Tuning a minibinder against an ATP-binding cassette protein

The binder covers a target surface made of a loop rich in phenylalanine and proline, together with nearby helices and strands that mix charged and nonpolar side chains. The target is an ATP-binding cassette domain-containing protein from Bacillota, possibly just one domain of it.

Target sequence: MLELRSVSLTLGNGNGGSKEVLSQIDLTLEEGKFYAVTGPNGGGKTSLAKVIMGIYQPTAGRIYYKGEDITDLSITERSRRGITYAFQQPPRFKGVRVRDLLSIAANNSLNEKDYHCLLHDVGLCPEDYLNREIDSSLSGGEMKRIEIASLLARPAEVFIFDEPEAGVDLWTLRQLVMMIIERHHQRHITTVTITHNERFLSVADEVLLLAEGQIKERGKRDKVWPLIKDDIACQWRQRCGGEASDPDCYR

The starting minibinder, 68 residues long, meets it with four strands and a loop: MSELVKKAIKEAEKEGFELVESQEYKPSPDPDIRATGLKLKNKKGNTLYIVVIEDKDIGIDQYEYRKN

Predicted structure:
């Protein structure tokens, strides 16, 4: 269980000023649950992820993991406890095979069955791809599937996924979303996905609406989705100054 | 080249590895996060791959793979 207690974060803006990007966040993430974090850009989603990872130190509040206060732990100490960020787009060197990339991601802990399961889980034939070199002959879809396989290979207890839908077509994305969810449920991995994609919202155990540095709402997609639409419309109305000629600015 | 990347290269050179290739790339939609991939070889023909990931000037991840 990951818990944020009254977590606030203020970041400097480079000119002697500061901005509160998270305001008294109270949040509990249960083990083995799939969470989707959504909301307007600039609402604090990335800052929330960076606070959990230890990249940002909260300016107030505490963070607990499995009852241990981890607020002052380094990025490395949190990673050793299984709090992992899903970095994308591996390097493309000559001589690096798909199998090599998976071994790197798994810290050399994989056996032959593990390699096959990872590639099978992302819809790639292991016999065709394991010994294949990472190079420009791979399609964007093939490369994205290999990237997801490498993310799934990482040992994790809390897995932070930032906009995994980027760079894939809708059909491929649907398959990958379901594969990630199924694998993480089977392994009791708590997943936190920053996303605007309806597929992730619809399959999440909980959706968190983060706006203006605050959790505005939480619950199943159907509870939260109407507020997301209303909040977006209200923001455009406010930014347009309530101009009579523009009932919703971007119709 | 960042100081963290230079440090990683120097540590590998102490083990007899020499830099063969490097690549900078973006491992995240976050514009502040960058990655540098390093390929190094020693005289025995062993290859060392290092990836250094940074948020601005802060090192946030580093991993290695050794291929004989």
């Amino acid at each position: 269980m990951l818990e944020l207690r009254s977590v606030s974060l203020t970041l400097g803006n480079g000119n002697g000023g500061s901005k509160e990007v998270l305001s008294q966040i109270d949040l509990t993430l249960e083990e083995g649950k799939f969470y989707a974090v959504t909301g307007p850009n600039g609402g604090g989603k990335t800052s929330l992820a960076k606070v959990i990872m230890g990249i940002y130190q909260p300016t107030a509040g505490r963070i607990y993991y499995k009852g241990e206060d981890i607020t002052d732990l380094s990025i490395t100490e949190r990673s050793r406890r299984g709090i992992t960020y899903a970095f994308q787009q591996p390097p493309r060197f000559k001589g690096v095979r798909v199998r090599d990339l998976l071994s790197i991601a798994a810290n050399n802990s994989l056996n032959e069955k593990d390699y096959h399961c990872l590639l099978h889980d992302v819809g790639l034939c292991p016999e065709d791809y394991l010994n294949r070199e990472i190079d420009s002959s791979l399609s964007g879809g093939e490369m994205k599937r290999i990237e997801i396989a490498s993310l799934l290979a990482r040992p994790a207890e809390v897995f932070i996924f930032d906009e995994p839908e980027a760079g894939v077509d809708l059909w491929t994305l649907r398959q990958l979303v379901m594969m990630i969810i199924e694998r993480h449920h089977q392994r009791h991995i708590t997943t936190v996905t920053i996303t605007h994609n309806e597929r992730f919202l619809s399959v999440a155990d909980e959706v968190l609406l983060l706006a203006e540095g605050q959790i505005k709402e939480r619950g199943k997609r159907d509870k939260v989705w109407p507020l997301i639409k209303d909040d977006i419309a209200c923001q455009w109305r406010q930014r347009c100054g309530g101009e009579a000629s523009d009932p919703d600015c971007y119709r | 080249m960042s100081e963290l990347v230079k440090k990683a290269i120097k540590e590998a050179e102490k083990e007899g590895f020499e830099l063969v290739e490097s690549q900078e790339y973006k491992p995240s939609p976050d514009p502040d996060i960058r990655a540098t991939g390093l390929k190094l070889k020693n005289k025995k023909g062993n290859t060392l791959y290092i990836v250094v990931i940074e948020d601005k000037d802060i090192g946030i991840d580093q991993y290695e793979y050794r291929k004989n």

Structures and binding effects alike come from a model's assessment of the interface, so they are computed and not measured. Each design is made from the running best, at first the starting binder, and compared with it. Target residues are always introduced as such, and all others belong to the binder.

1. Problem: How does a design with Y25→W in the first strand and D30→I in the loop fare? Solution: It comes out behind in the prediction. Y25 lies against target Q89, P90 and P91, and D30 forms a salt bridge with target K50. The variant has no reliable placement, so the cause is uncertain, though tryptophan needs more room and isoleucine cannot pair with a charge.

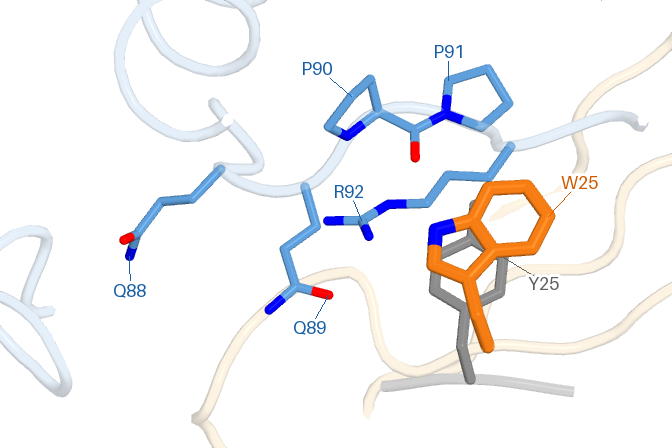
Y25→W beside target Q88 through R92, with the old side chain gray, the new one orange and target residues blue. Only one of the repeated predictions is pictured each time, with dashes for its possible hydrogen bonds; the text goes by what most predictions agree on, which may be fewer bonds.

2. Problem: What follows from S28→G in the loop and D61→S in the fourth strand? Solution: The design comes out ahead in the prediction and becomes the running best. It gives up the hydrogen bond from S28 to target Y85 and the salt bridge from D61 to target R154. In exchange, P27 gains a backbone hydrogen bond with target Q89, I33 reaches target Y85, and Y63 hydrogen-bonds to target R154. Glycine may let the loop settle differently, but neither change is tested alone.

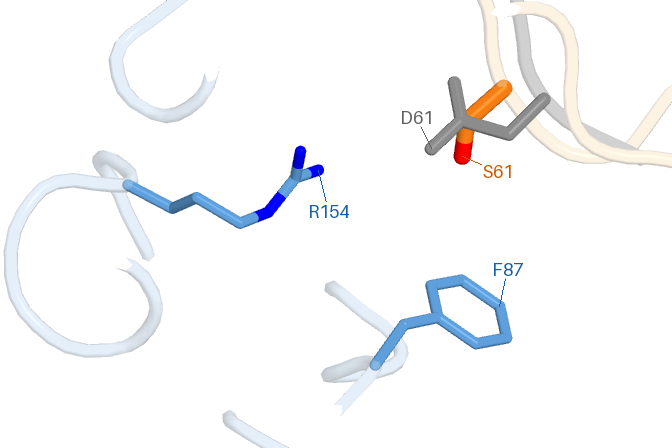
D61→S with target F87 and R154.

3. Problem: What about P27→V in the loop with Y63→L in the fourth strand? Solution: In the prediction, this pair comes out behind. P27 rests on target F87 and makes backbone hydrogen bonds with target Q88 and Q89, whereas valine only grazes them. Leucine touches target I104 and N107 but lacks the hydroxyl that bonds to target R154. Either loss could outweigh the contacts gained elsewhere.

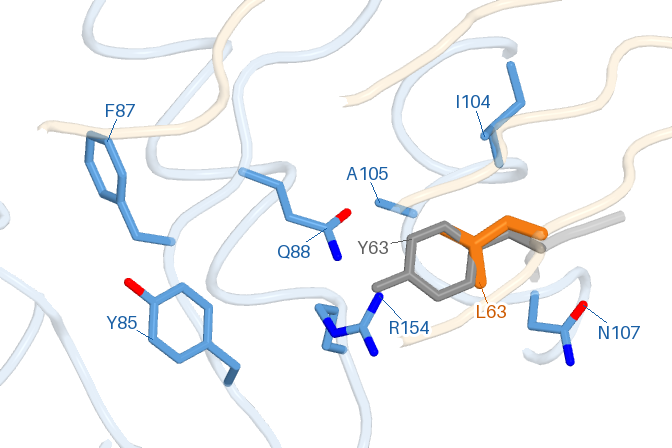
Y63→L among target residues including I104, N107 and R154.

4. Problem: Where do L38→Y in the second strand and D55→T in the third leave the design? Solution: They put it far behind in the prediction. Position 38 hardly reaches target F93 with either side chain. D55 pairs with target K50 and leans on target I55, while threonine holds no lasting contact, so the lost acid is the likelier cause.

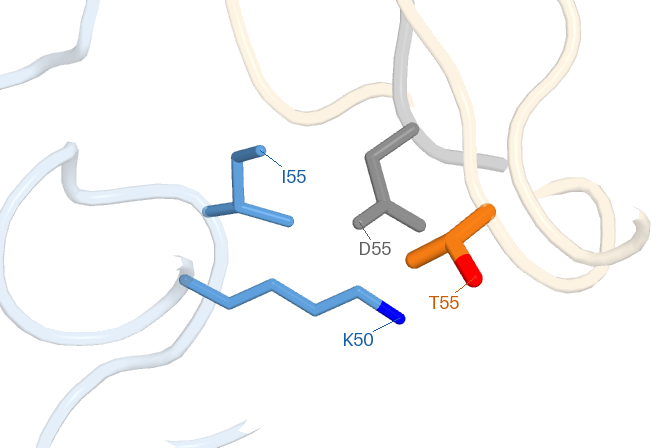
D55→T near target K50 and I55.

5. Problem: What is the effect of P27→N in the loop and E64→S in the fourth strand? Solution: The design comes out far behind in the prediction, with no dependable pose. E64 hydrogen-bonds to target N107 through its backbone, which serine could also do. Suspicion therefore falls on losing the proline, whose ring restrains the loop and covers target F87.

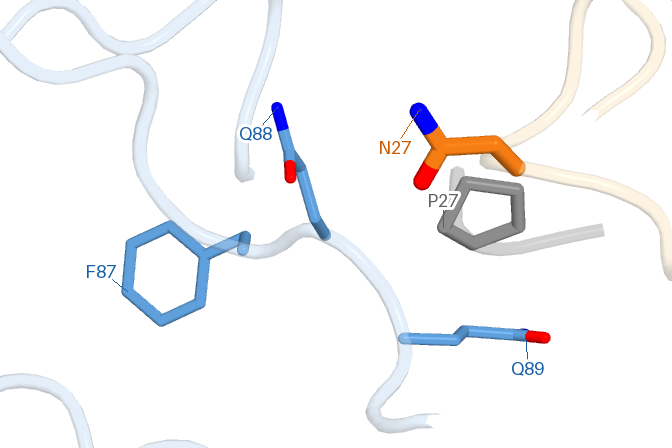
P27→N alongside target F87, Q88 and Q89.

6. Problem: How do I33→F in the second strand and Y63→A in the fourth compare with the running best? Solution: They come out about level in the prediction and are not kept. Phenylalanine retains isoleucine's contacts with target Y85 and F87 and extends to target K50 and I55. Alanine still touches target N107 but loses target R154. A gain may offset a loss, or both changes may matter little.

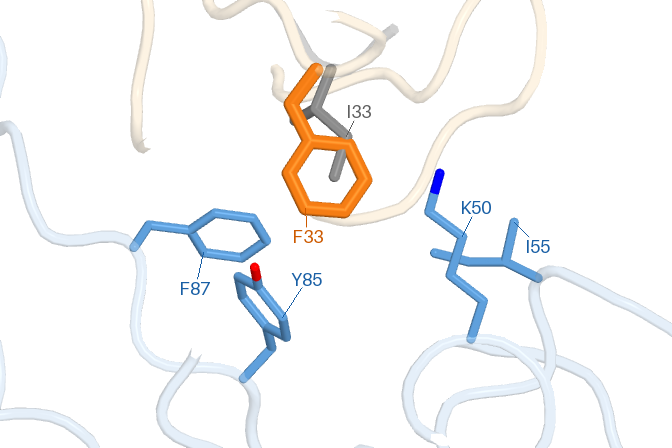
I33→F with target K50, I55, Y85 and F87.

7. Problem: What happens with Y25→V in the first strand and I53→L in the third? Solution: The prediction leaves this design far behind, and its position on the target is unresolved. Valine is probably too short to replace a ring lying along target Q89, P90 and P91. Leucine branches differently from isoleucine and might also fit target F87 less well.

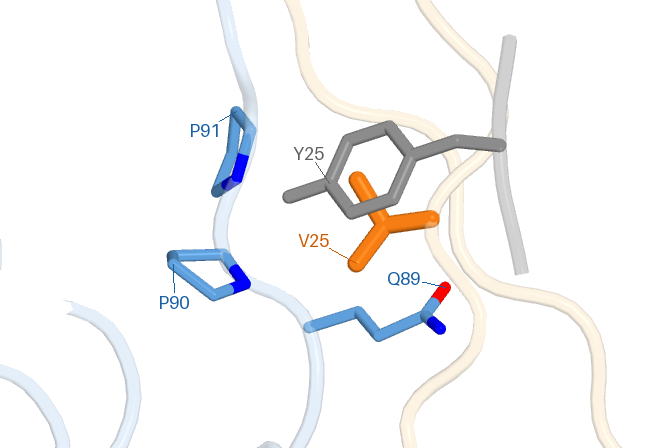
Y25→V next to target Q89, P90 and P91.

8. Problem: What comes of S61→D and Y63→K, both in the fourth strand? Solution: Together they come out ahead in the prediction and join G28 in the running best. The restored aspartate regains its salt bridge with target R154, which serine scarcely reaches, and I60 again meets target I75. Lysine lies against target A105 and N107. Its positive charge is close to that of target R154, a repulsion that D61 may soften.

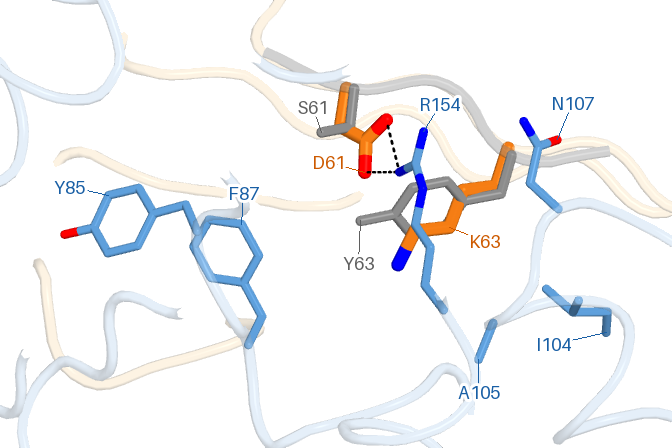
S61→D and Y63→K amid target residues including A105, N107 and R154.

9. Problem: How does the binder respond to E21→S in the first strand and P29→D in the loop? Solution: It falls far behind in the prediction and cannot be placed with confidence. In the running best, E21 touches target F93 and hydrogen-bonds to the backbone of target K94, while P29 sits against target D162. An aspartate there would face another acid, a plausible penalty, though shortening residue 21 may contribute.

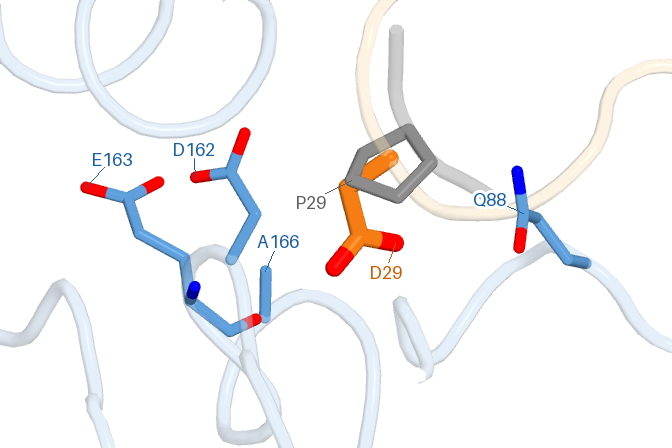
P29→D near target Q88, D162, E163 and A166.

10. Problem: What do L38→V in the second strand and K67→L in the fourth do? Solution: This design comes out far behind in the prediction. Position 38 stays marginal to the interface. Leucine still touches target D100 but cannot replace lysine's salt bridge to it, and neighboring residues lose contacts with target A105, N107 and S109. The charge pair may help hold this strand in place.

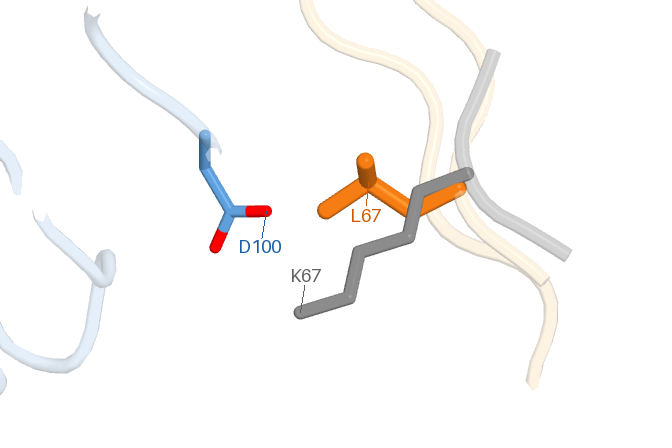
K67→L beside target D100.

11. Problem: How do the loop changes P27→G and D32→L turn out? Solution: They land far behind in the prediction, without a trustworthy pose. Glycine removes the ring that meets target F87 and probably loosens the backbone that bonds to target Q88 and Q89. D32 only brushes target K50, although losing its charge could still matter.

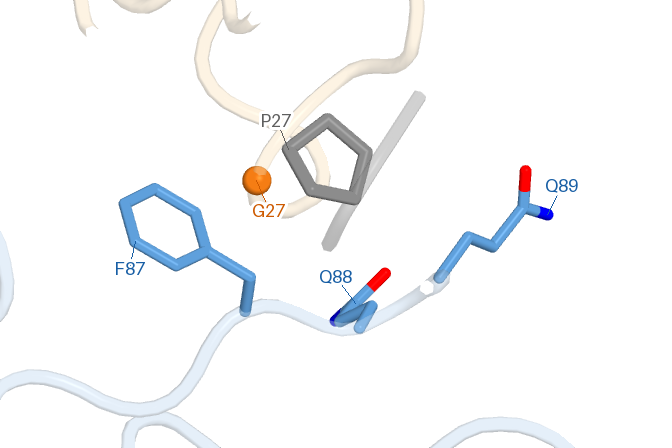
P27→G with target F87, Q88 and Q89.

12. Problem: Where does a design with D32→Y in the loop and K67→N in the fourth strand stand? Solution: It stands far behind in the prediction, and its new contacts cannot be read reliably. Asparagine is short and neutral, so it cannot reproduce the salt bridge with target D100. That agrees with design 10, but a bulky tyrosine near target K50 may share the blame.

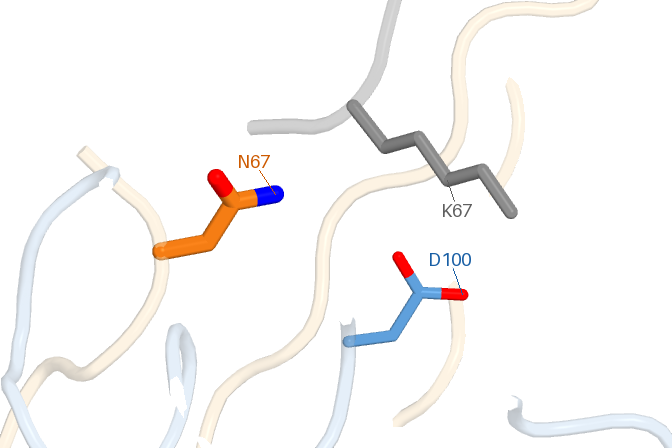
K67→N in an overlay with target D100.

13. Problem: What results from Q23→F in the first strand and E64→Q in the fourth? Solution: The pair comes out ahead in the prediction, and both changes are carried forward. Phenylalanine gives up a hydrogen bond to the backbone of target R92 but spreads across target P91, R92 and F93. V51 also reaches target F93, as E21 withdraws from it. Q64 keeps the backbone bond to target N107. The ring seems suited to this nonpolar patch, though removing the charge at 64 may help too.

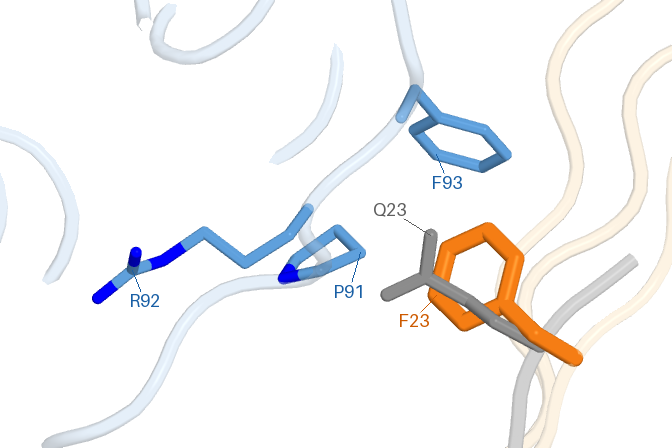
Q23→F by target P91, R92 and F93.

14. Problem: What if F23→T in the first strand is combined with D55→G in the third? Solution: In the prediction the design comes out far behind, and the binder shifts. Threonine keeps only target F93 from the ring's contacts. Glycine offers nothing to target K50 or I55, and I60 loses the latter too. Both patches lose contacts, so the cost cannot be assigned to one.

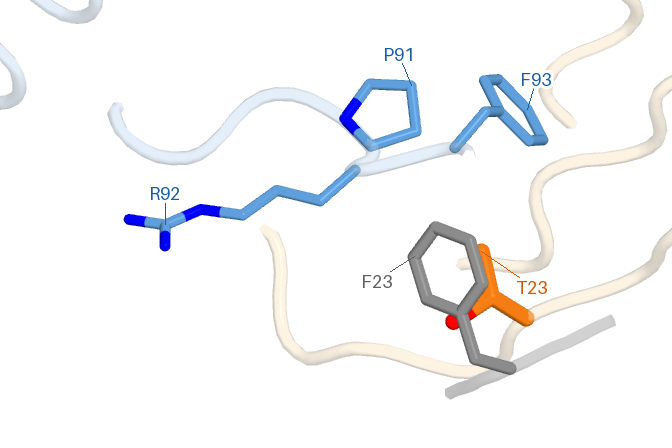
F23→T with target P91, R92 and F93.

15. Problem: How do E21→R in the first strand and V51→T in the third fare? Solution: They come out far behind in the prediction, leaving no convincing placement. Threonine would put a hydroxyl where valine meets the nonpolar rings of target P91 and F93. E21 is by now peripheral, but arginine would bring positive charge near target R92 and K94. Either could be unfavorable.

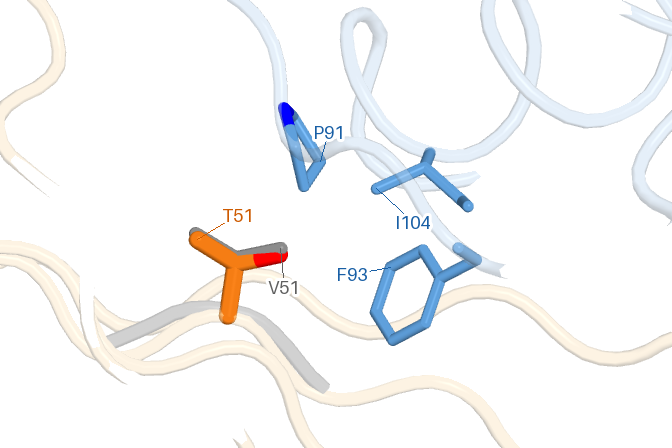
V51→T in an overlay with target P91, F93 and I104.

16. Problem: What is the outcome of P27→N in the loop with I33→N in the second strand? Solution: The prediction puts it far behind and settles on no firm pose. Both original side chains touch target F87, and I33 also meets target Y85. Polar amides are probably poor substitutes against these aromatic rings.

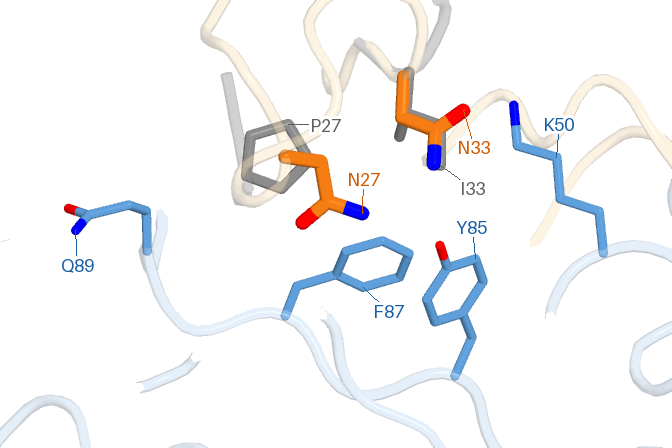
P27→N and I33→N in an overlay with target K50, Y85, F87 and Q89.

17. Problem: What do K39→R in the second strand and V51→P in the third bring? Solution: The design comes out far behind in the prediction and adopts a different pose. Both positions leave target F93: arginine now meets target R239, and proline only skims target Q175 and W236. Proline lacks the backbone NH used in strand pairing, so a disturbed sheet is a reasonable guess.

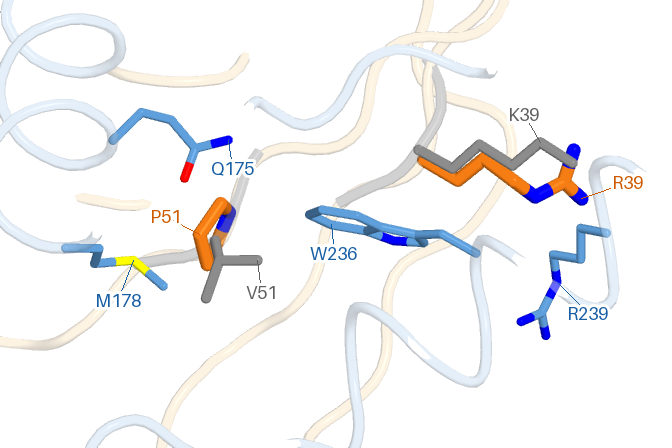
K39→R and V51→P in an overlay with target Q175, M178, W236 and R239.

18. Problem: How does the design do with P27→L and D30→E, both in the loop? Solution: It ends up far behind in the prediction, with its placement in doubt. Glutamate keeps the charge that pairs with target K50, though its extra length might bring it nearer target D162. Leucine is nonpolar but lacks proline's rigidity, which suggests that a greasy side chain alone may not suffice beside target F87.

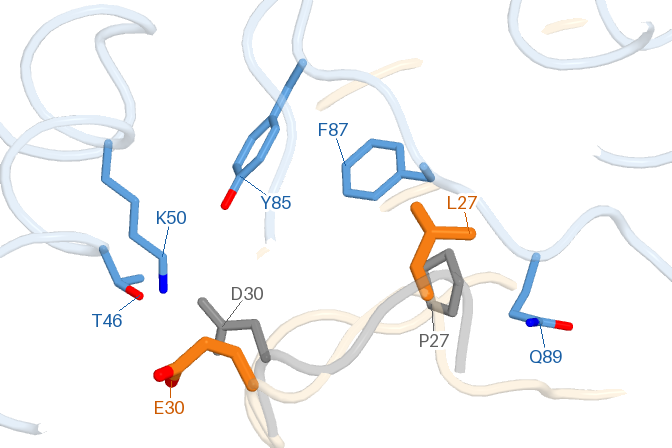
P27→L and D30→E in an overlay with target T46, K50, Y85, F87 and Q89.

The best overall is design 13, which comes out far ahead of the start in the prediction and has a confidently modelled interface. It carries Q23→F, S28→G, Y63→K and E64→Q, with position 61 back to aspartate.

Final sequence: MSELVKKAIKEAEKEGFELVESFEYKPGPDPDIRATGLKLKNKKGNTLYIVVIEDKDIGIDQKQYRKN

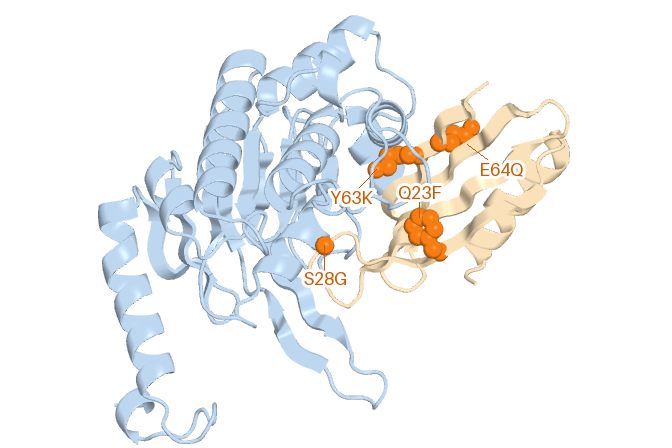
The whole final complex, with the target pale blue, the binder pale orange and side chains that differ from the start as orange spheres.

The predictions favor a binder that covers two nonpolar patches. Around target P90, P91 and F93, that means aromatic rings at 23, 25 and 49, with valine at 51. Around target F87, it means proline at 27 and hydrophobic side chains at 33, 53 and 60. The P27 backbone also bonds to target Q88 and Q89, and every design that replaces this proline comes out behind.

Around these patches, the predictions favor complementary charges: acids at 30 and 55 for target K50, lysine at 67 for target D100 and, less decisively, aspartate at 61 for target R154. Y65 adds contact with the target helix bearing I104, while position 63 appears more tolerant of substitution. Because changes come in pairs, each preference remains an inference. The predictions argue against shrinking the aromatic rings, putting polar groups at 33 or 51, removing the charges at 55 or 67, placing an acid at 29 against target D162, and inserting proline into a strand.